Researcher: What is the target?

Modeller: A winged helix-turn-helix domain-containing protein from Nocardioides, possibly just one domain of it. The site spans helices and loops, mixing basic side chains with aromatic and polar ones. All structures and outcomes here come from computation, and none is measured experimentally.

Researcher: The target sequence is: MLAVQDVRLDPTSRQVWRGDREIRLSRKEFQLLHALMARPGDIVTRGELMADVWQTSFYTNSKTIDVHLGWLRRKLGDDPRKPTLITTHRGRGLRFEPVGDPVAR

The starting design, an 82-residue minibinder, is: SELERAFNLLESNFIEDLETLFQVADEYYPGDNALLRRDYNALIDSHLDILRAEWGGAGTEEIEALFAEYRRKFEEVMRRRQ

Co-folded model of the target and the binder:
């Protein structure tokens, strides 16, 4: 069981919750979230995500990550304009934030 | 085989992603055909890129036919939403 902020993920059952609400994810949405929550606070590179989720080391664009991130954020209720769960770090990758809004320390 | 690996990647990535997009089109893209087309194009471009990387740019007639079939399905989705 991984738990970061109010998101919980069970790798065995493939279940995910935000607070008390269970969230149904697609296979790739789950794999994307799992990769990020396994290393909270770390930037997971787009190359690592393409290898882990899309099973390729050879690509020149990773736009499919952005489509699936958008779907994942929608299901998690994570506002893409002011995200508190998953942040994008251009030129580097994605990060699952270990703590929420900086004001809410 | 290399062709078998390419079809497995195509099925697990391209088909799954495009079918998901079509399934969520009305719920996730209400009144926003521009965003739907942007995300469709992003999926197409990424999957073509993956296939080119795995084969060095060569495609088979079967893969091209599959892309054409999904293009027709996508345009039908867009017509339905007018």
């Amino acid at each position: 069981m991984l738990a970061v902020q109010d998101v919980r993920l069970d790798p065995t059952s493939r279940q995910v919750w935000r607070g008390d609400r269970e969230i149904r994810l697609s296979r790739k949405e789950f794999q994307l979230l799992h990769a990020l929550m396994a290393r909270p606070g770390d930037i997971v590179t787009r190359g690592e995500l393409m290898a882990d989720v899309w099973q390729t080391s050879f690509y020149t664009n990773s736009k499919t990550i952005d489509v699936h991130l958008g779907w994942l954020r929608r299901k998690l209720g994570d506002d893409p304009r002011k995200p508190t769960l998953i942040t994008t770090h251009r030129g580097r990758g994605l990060r699952f934030e270990p703590v929420g809004d900086p004001v809410a320390r | 085989s290399e062709l078998e690996r390419a079809f497995n990647l195509l099925e697990s990535n391209f088909i799954e992603d495009l079918e998901t997009l079509f399934q969520v089109a009305d719920e996730y893209y209400p009144g926003d055909n521009a965003l739907l087309r942007r995300d469709y194009n992003a999926l197409i471009d990424s999957h073509l890129d993956i296939l080119r990387a795995e084969w060095g740019g060569a495609g088979t007639e079967e893969i091209e036919a599959l892309f054409a079939e999904y293009r027709r399905k996508f345009e039908e989705v867009m017509r339905r939403r007018q």

How do they meet?

Modeller: The binder's first helix runs past target Arg27, Lys28, Trp54, His68 and Trp71. Its second lies against target Lys63, Thr64, Val67 and the neighboring loop.

Researcher: The first design combines Leu9Met and Glu54Leu. Binder Leu9 grazes target Trp54 and Gln55, while binder Glu54 hydrogen-bonds to target Thr56. Is binding impaired?

Modeller: Yes, severely, in the prediction. The binder shifts to another pose, with Met9 making no lasting contact and Leu54 against target Trp71 and Arg74. Losing a polar anchor may contribute, but the edits can't be separated.

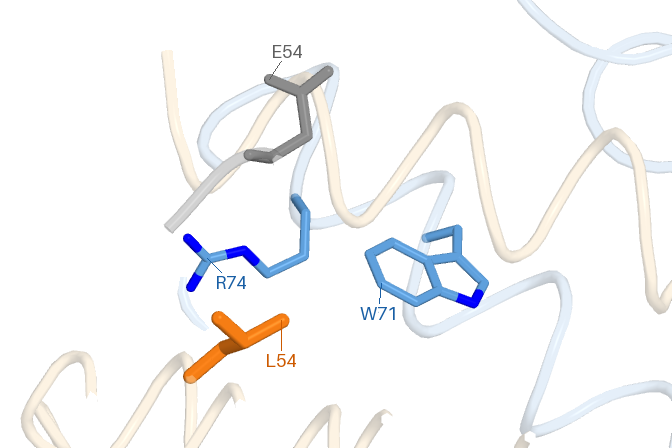
Glu54Leu near target Trp71 and Arg74, with the old binder laid onto the new pose; the old side chain is gray, the new orange and target residues blue. These views use one predicted model apiece and draw its polar contacts as dashes; the text counts only contacts that most of the models share.

Researcher: Binder Leu43 rests against target Thr64 and Val67. Were the binder to carry Leu43Arg, how would it fare?

Modeller: Likely far worse than the start. No reliable pose emerges. A long, charged side chain probably suits this small hydrophobic patch poorly.

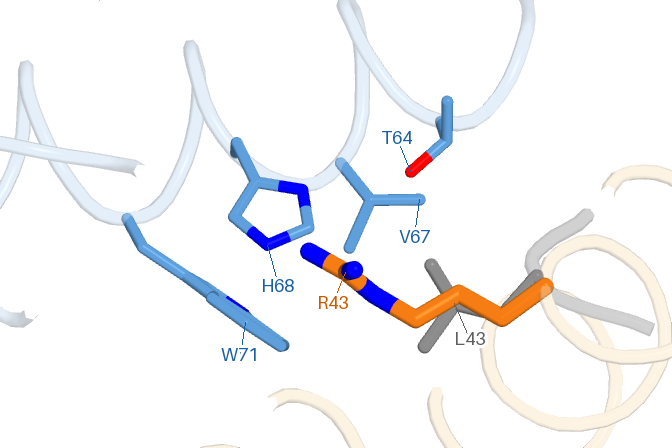
Leu43Arg laid onto the earlier pose, with target Thr64, Val67, His68 and Trp71.

Researcher: Binder Asp17 forms a salt bridge with target Lys28 and hydrogen-bonds to Thr64 and His68, also nestling against the lysine and histidine. How would you classify Asp17Tyr?

Modeller: As strongly affinity-reducing in the prediction. The binder can't be placed with confidence. Tyrosine removes the charge and presumably crowds a compact polar network.

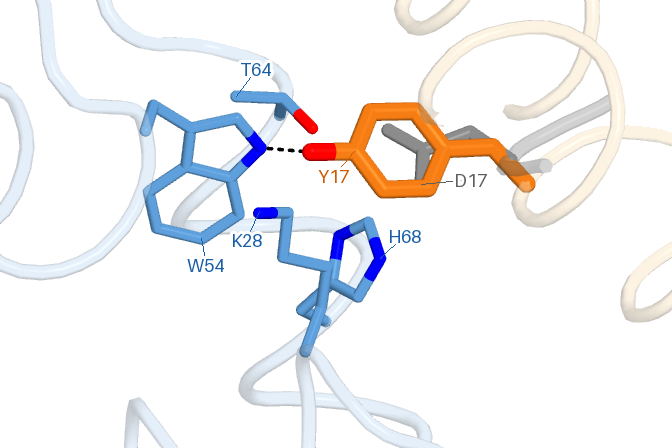
Asp17Tyr with target Lys28, Trp54, Thr64 and His68.

Researcher: Which way does Asp17Glu, at that same polar junction, shift affinity?

Modeller: Downward, by the prediction. Glu17 hydrogen-bonds to target Trp54 and Thr64 and touches His68, but lacks the Lys28 salt bridge. Binder Tyr28 also leaves target Trp71 and Arg74. Charge alone seems insufficient, since the extra methylene may misplace the carboxylate.

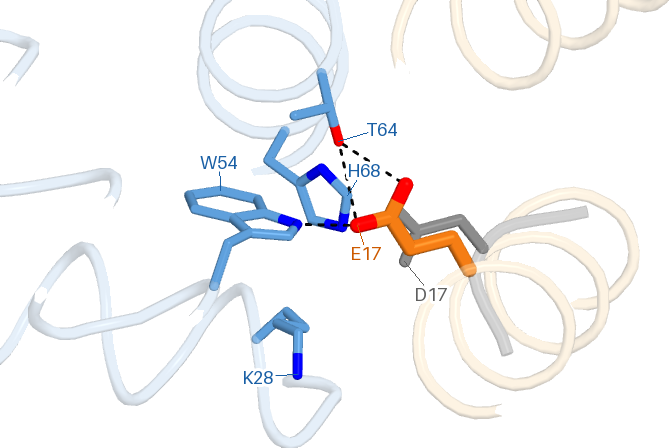
Asp17Glu with target Lys28, Trp54, Thr64 and His68.

Researcher: Take Asp39Val with Ser46Ile. Binder Asp39 touches target Val67, and Ser46 hydrogen-bonds to target Asn61 and the backbone of Lys63 and Thr64. Does binding suffer?

Modeller: Yes, predicted binding falls sharply. The pose changes, and neither new residue keeps a steady contact. Isoleucine can't replace serine's side-chain hydrogen bonds, though either edit could be responsible.

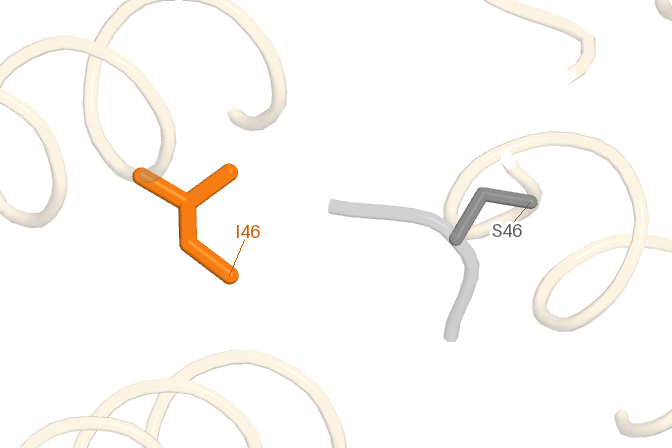
Ser46Ile, with the old binder laid onto the new pose and no target residue close enough to draw.

Researcher: How would a design with Asp17Asn and Glu54Asn fare? These replace the binder acids that engage target Lys28 and Thr56, respectively.

Modeller: Likely worse than the start. Asn17 holds only target His68, Asn54 just brushes Thr56, and binder Glu16 loses its own salt bridge to target Lys28. Leaving that lysine unpaired is a plausible cost, although the edits aren't isolated.

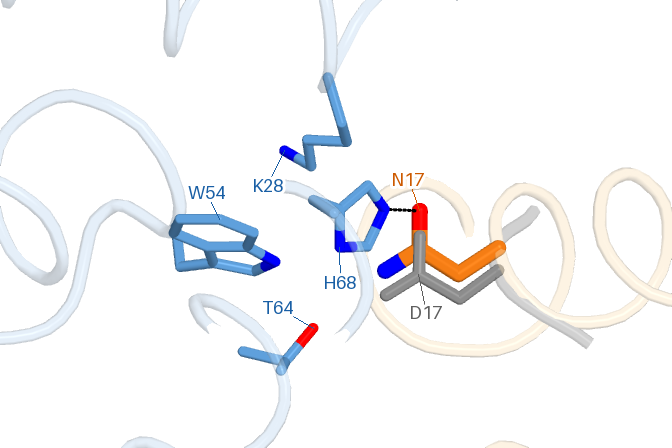
Asp17Asn with target Lys28, Trp54, Thr64 and His68.

Researcher: Binder Asn13 sits against target Lys28 and Trp54, hydrogen-bonding to the former and to the latter's backbone. How would you classify Asn13Trp?

Modeller: As neutral for predicted affinity, so the start stays the best design so far. Trp13 lies against target Arg27 and Gln55, while binder Glu16 and Asp17 lose some polar contacts. The added packing may offset those losses.

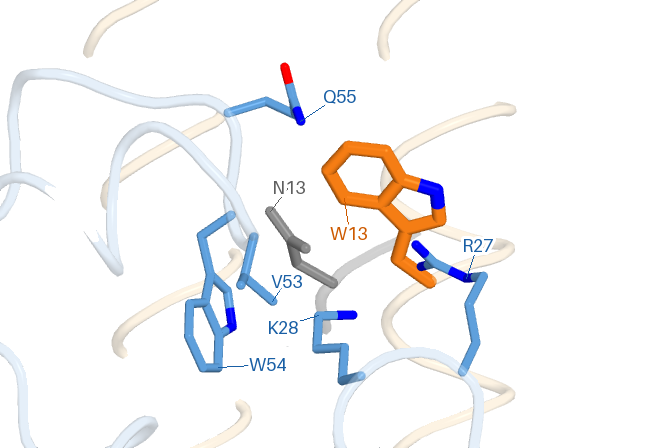
Asn13Trp with target Arg27, Lys28, Val53, Trp54 and Gln55.

Researcher: Binder Tyr28 leans on target Trp71 and Arg74, and Leu43 on target Thr64 and Val67. Which way do Tyr28Phe and Leu43Tyr together move affinity?

Modeller: Steeply downward, according to the prediction. Phe28 keeps its partners and adds target Lys75. Tyr43 adds target His68 and Trp71, hydrogen-bonding to the histidine. Binder Ile50 leaves target Met50 and binder Glu54 loses its bond to Thr56, but the contacts don't explain so large a drop.

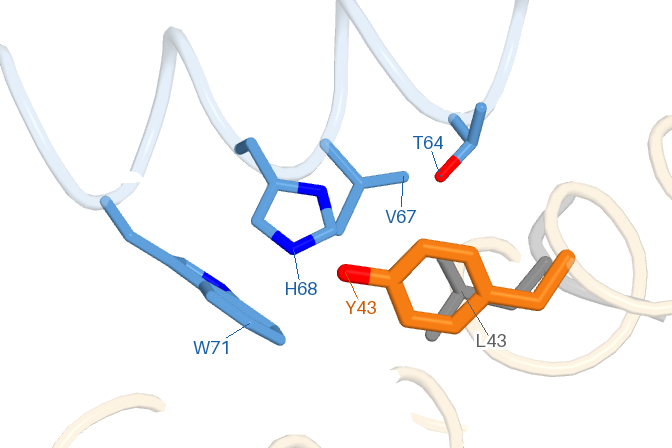
Leu43Tyr with target Thr64, Val67, His68 and Trp71.

Researcher: Is binding impaired by Leu9Pro with Asp39Phe? Binder Leu9 skims target Trp54 and Gln55, and Asp39 meets target Val67.

Modeller: Yes, it is predicted to be much weaker, with no trustworthy pose. Proline lacks the backbone hydrogen a helix needs and may distort the first helix. The bulky phenylalanine could also contribute.

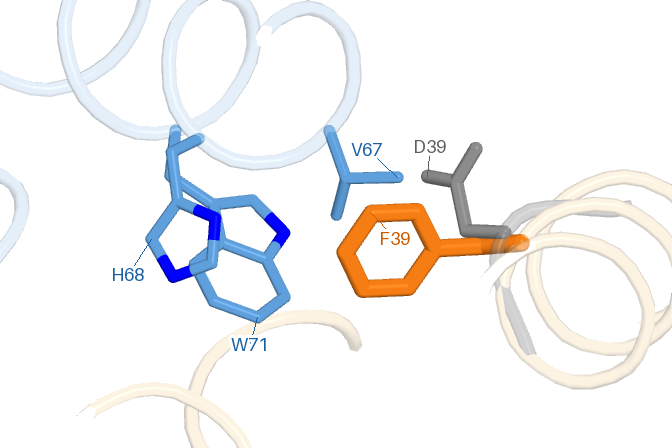
Asp39Phe laid onto the earlier pose, with target Val67, His68 and Trp71.

Researcher: Binder Val24, in the first helix, has no persistent target contact. How would Val24Trp fare?

Modeller: Likely better than the start, and it becomes the best design so far. Trp24 lies against target Arg24 and Lys75, and binder Tyr28 gains hydrogen bonds to target Glu29 and Lys75. The indole probably spans a gap valine couldn't, and aromatic faces suit long, cationic side chains.

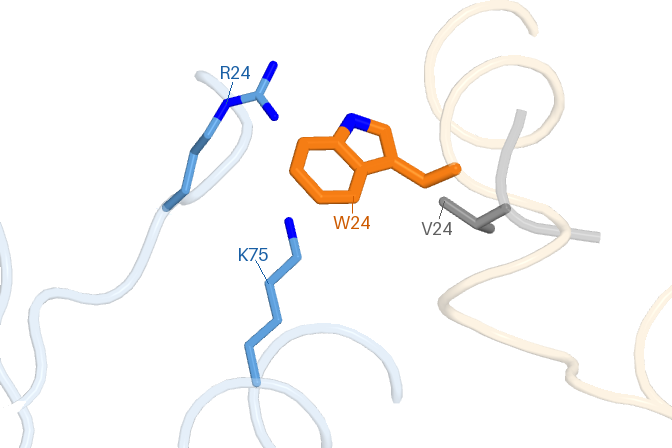
Val24Trp with target Arg24 and Lys75.

Researcher: With Trp24 carried forward, binder Ser46 hydrogen-bonds to target Asn61 and the Thr64 backbone, and touches Lys63. How would you classify Ser46Asp?

Modeller: As neutral in the prediction, so it isn't kept. Asp46 hydrogen-bonds to target Ser62 and Thr64 and the backbone of Lys63 and Thr64, while binder Asp17 and Asp49 each lose a hydrogen bond. Another short polar residue apparently fits, trading some bonds for others.

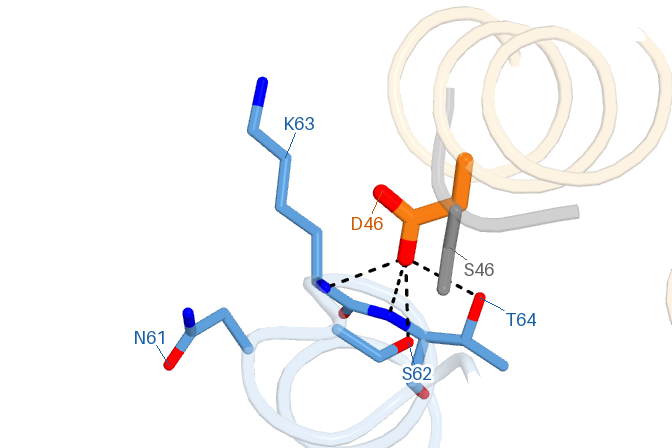
Ser46Asp with target Asn61, Ser62, Lys63 and Thr64.

Researcher: Binder Leu21 contacts target Trp71, and binder Glu54 bonds to target Thr56 and rests against Phe58. Where do Leu21Trp and Glu54Phe send affinity?

Modeller: Far downward, as modelled. The binder sits differently, with Trp21 lacking a stable partner and Phe54 against target Arg74. Crowding at target Trp71 or losing the polar bond could each explain it.

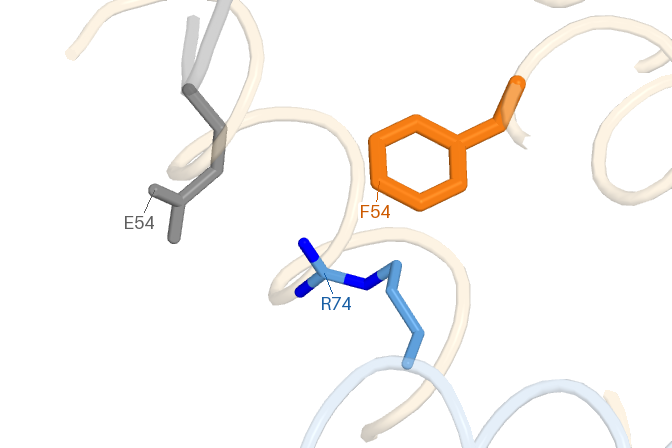
Glu54Phe near target Arg74, with the old binder laid onto the new pose.

Researcher: Binder Asn13 touches target Trp54 and bonds to its backbone, while Thr20 touches target Trp71. Do Asn13Lys and Thr20Phe impair binding?

Modeller: Yes, heavily, in the prediction. Lys13 hydrogen-bonds to target Gln55 and, through its backbone, Lys28. Phe20 meets target Ser26 and Trp71. However, binder Asp17 loses its bonds to target Trp54 and Thr64, and Trp24 leaves target Lys75. Added positive charge near a basic patch, or added bulk, may unsettle those anchors.

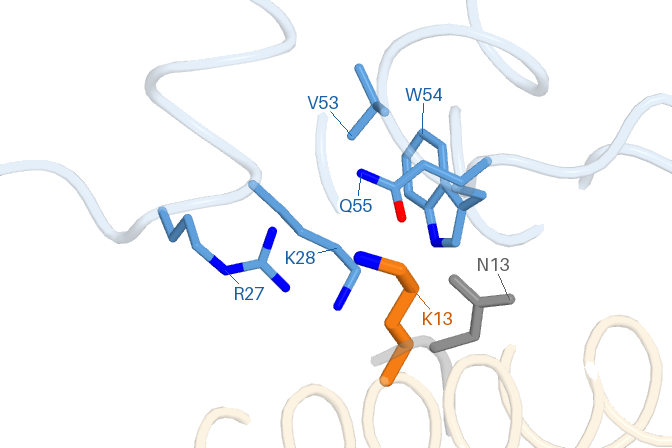
Asn13Lys with target Arg27, Lys28, Val53, Trp54 and Gln55.

Researcher: Binder Tyr28 now bonds to target Glu29 and Lys75 and lies against Trp71, while binder Glu54 holds target Thr56 and Phe58. How would Tyr28Ile with Glu54Phe fare?

Modeller: Likely far worse than the best design so far. The pose changes, leaving Ile28 without steady contact and Phe54 against target Arg74 again. Each design with a hydrophobic residue at binder position 54 has moved this way, which suggests a shared cause, though each carries another edit.

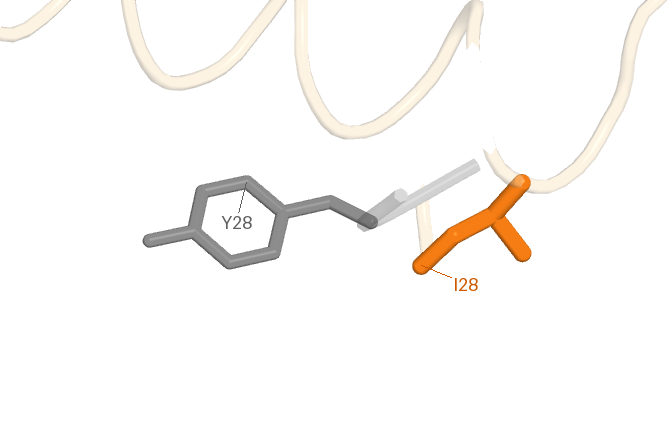
Tyr28Ile, with the old binder laid onto the new pose and no target residue close enough to draw.

Researcher: Binder Asp49, in the second helix, hydrogen-bonds to target Thr60 and Asn61. How would you classify Asp49Thr?

Modeller: As neutral for computed affinity, and it isn't retained. Thr49 keeps only the bond to target Asn61, suggesting that the charge and the Thr60 bond are dispensable.

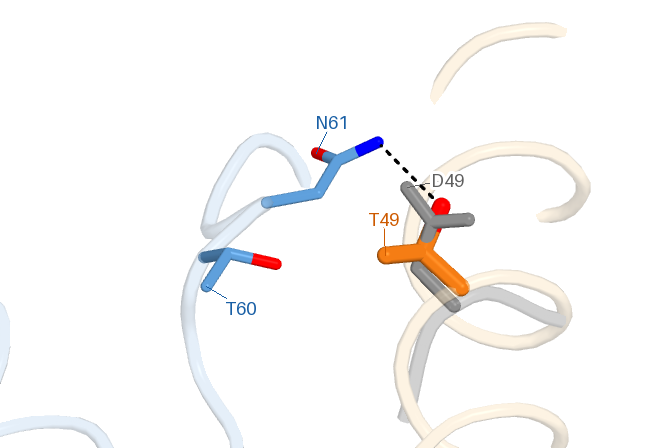
Asp49Thr with target Thr60 and Asn61.

Researcher: Which way do Leu21Met and Asp49Ser shift affinity? Binder Leu21 adjoins target Trp71, and Asp49 has those loop hydrogen bonds.

Modeller: Upward, by the prediction, making this the best design so far. Met21 still contacts target Trp71, Ser49 only grazes target Tyr59, Thr60 and Asn61, and binder Asp45 gains a bond to Asn61. Flexible methionine may fit the ring better, or serine may give the loop room, but neither can be credited alone.

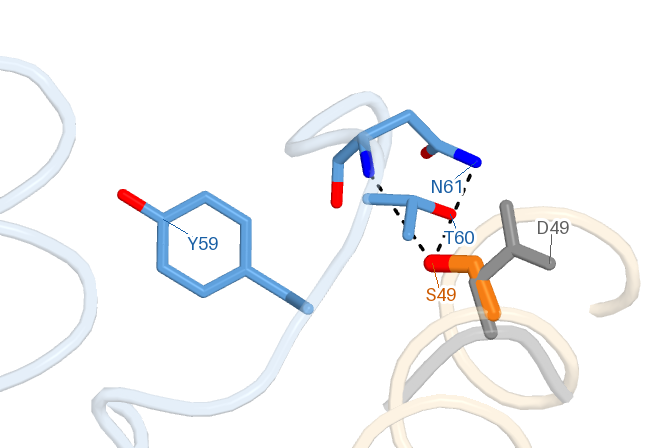
Asp49Ser with target Tyr59, Thr60 and Asn61.

Researcher: Now carrying Met21, Trp24 and Ser49, the binder has Leu10 in faint contact with target Thr56. Is binding impaired by Leu10His?

Modeller: Yes, it is expected to weaken. His10 only brushes target Trp54, Gln55 and Thr56, while binder Asn13 and Asp17 lose contacts with Trp54. The cost may be indirect, through disturbing those neighbors.

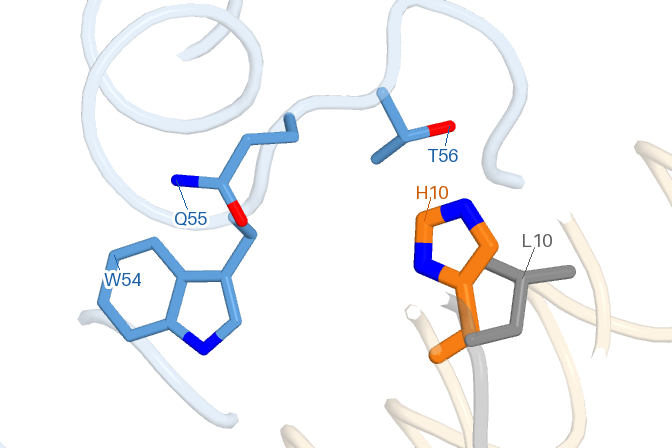
Leu10His with target Trp54, Gln55 and Thr56.

Researcher: Binder Asp39 lies against target Val67. How would Asp39His fare?

Modeller: Likely worse than the best design so far. His39 keeps target Val67 and adds a hydrogen bond to Trp71, but binder Asn13 loses its bonds to target Lys28 and the Trp54 backbone. The local gain may come with a shift that costs more elsewhere.

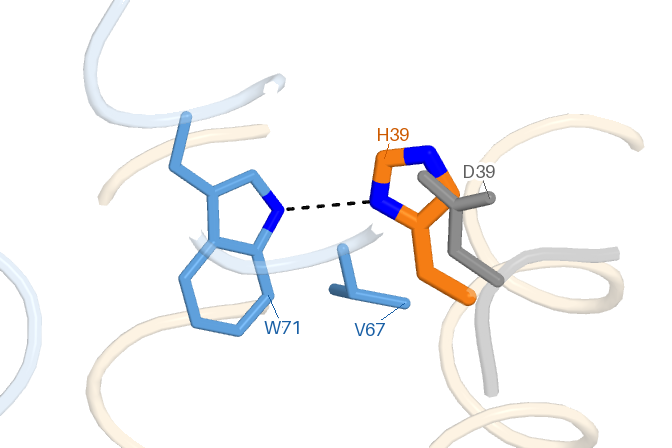
Asp39His with target Val67 and Trp71.

Researcher: Binder Ser46 still bonds to target Asn61 and the Thr64 backbone. How would you classify Ser46Glu?

Modeller: As affinity-reducing in the prediction, so it is dropped. Glu46 bonds to the backbone of target Ser62 and Lys63, but binder Asp45 loses its Asn61 bond and Lys63 salt bridge. Since aspartate was tolerated, length is a likelier problem than charge.

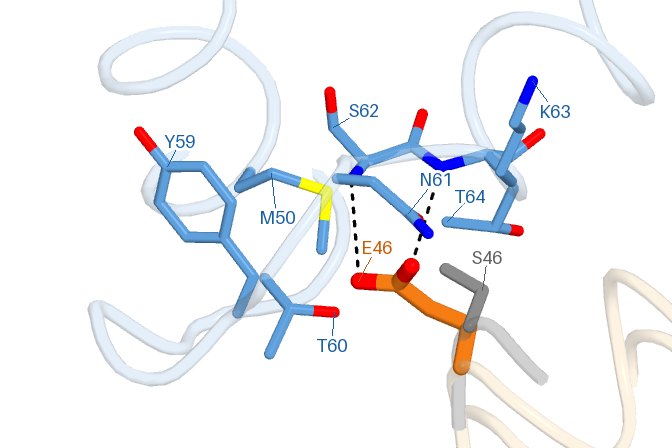
Ser46Glu with target Met50, Tyr59, Thr60, Asn61, Ser62, Lys63 and Thr64.

Researcher: Which design is best overall?

Modeller: The one carrying Leu21Met, Val24Trp and Asp49Ser. It is predicted to bind far better than the start, with a confidently modelled interface.

Its sequence is: SELERAFNLLESNFIEDLETMFQWADEYYPGDNALLRRDYNALIDSHLSILRAEWGGAGTEEIEALFAEYRRKFEEVMRRRQ

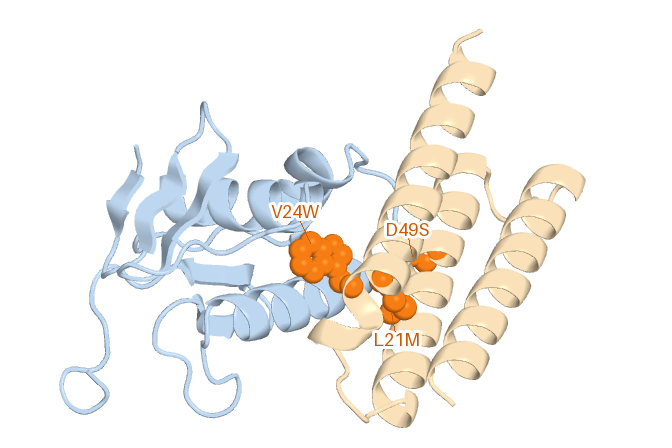
The final complex, with the target pale blue, the binder pale orange and side chains that differ from the start as orange spheres.

Researcher: What does this target want from a binder?

Modeller: The predictions favor acids at binder positions 16 and 17 facing target Arg27 and Lys28, specifically aspartate at 17, with Asn13 supporting contact with target Trp54. They favor tryptophan at binder position 24 against target Arg24 and Lys75, and Thr20, Met21 and Tyr28 around target Trp71.

On the binder's second helix, they favor Leu43 against target Thr64 and Val67, Asp45 paired with target Lys63, and short polar residues at 46 and 49.

They disfavor enlarging binder Asp17, arginine at 43, glutamate at 46 and histidine at 10 or 39. On the weaker evidence of paired edits, they also argue against proline in the first helix and hydrophobic replacements for binder Glu54. New contacts tend to look worthwhile only when the existing anchors survive.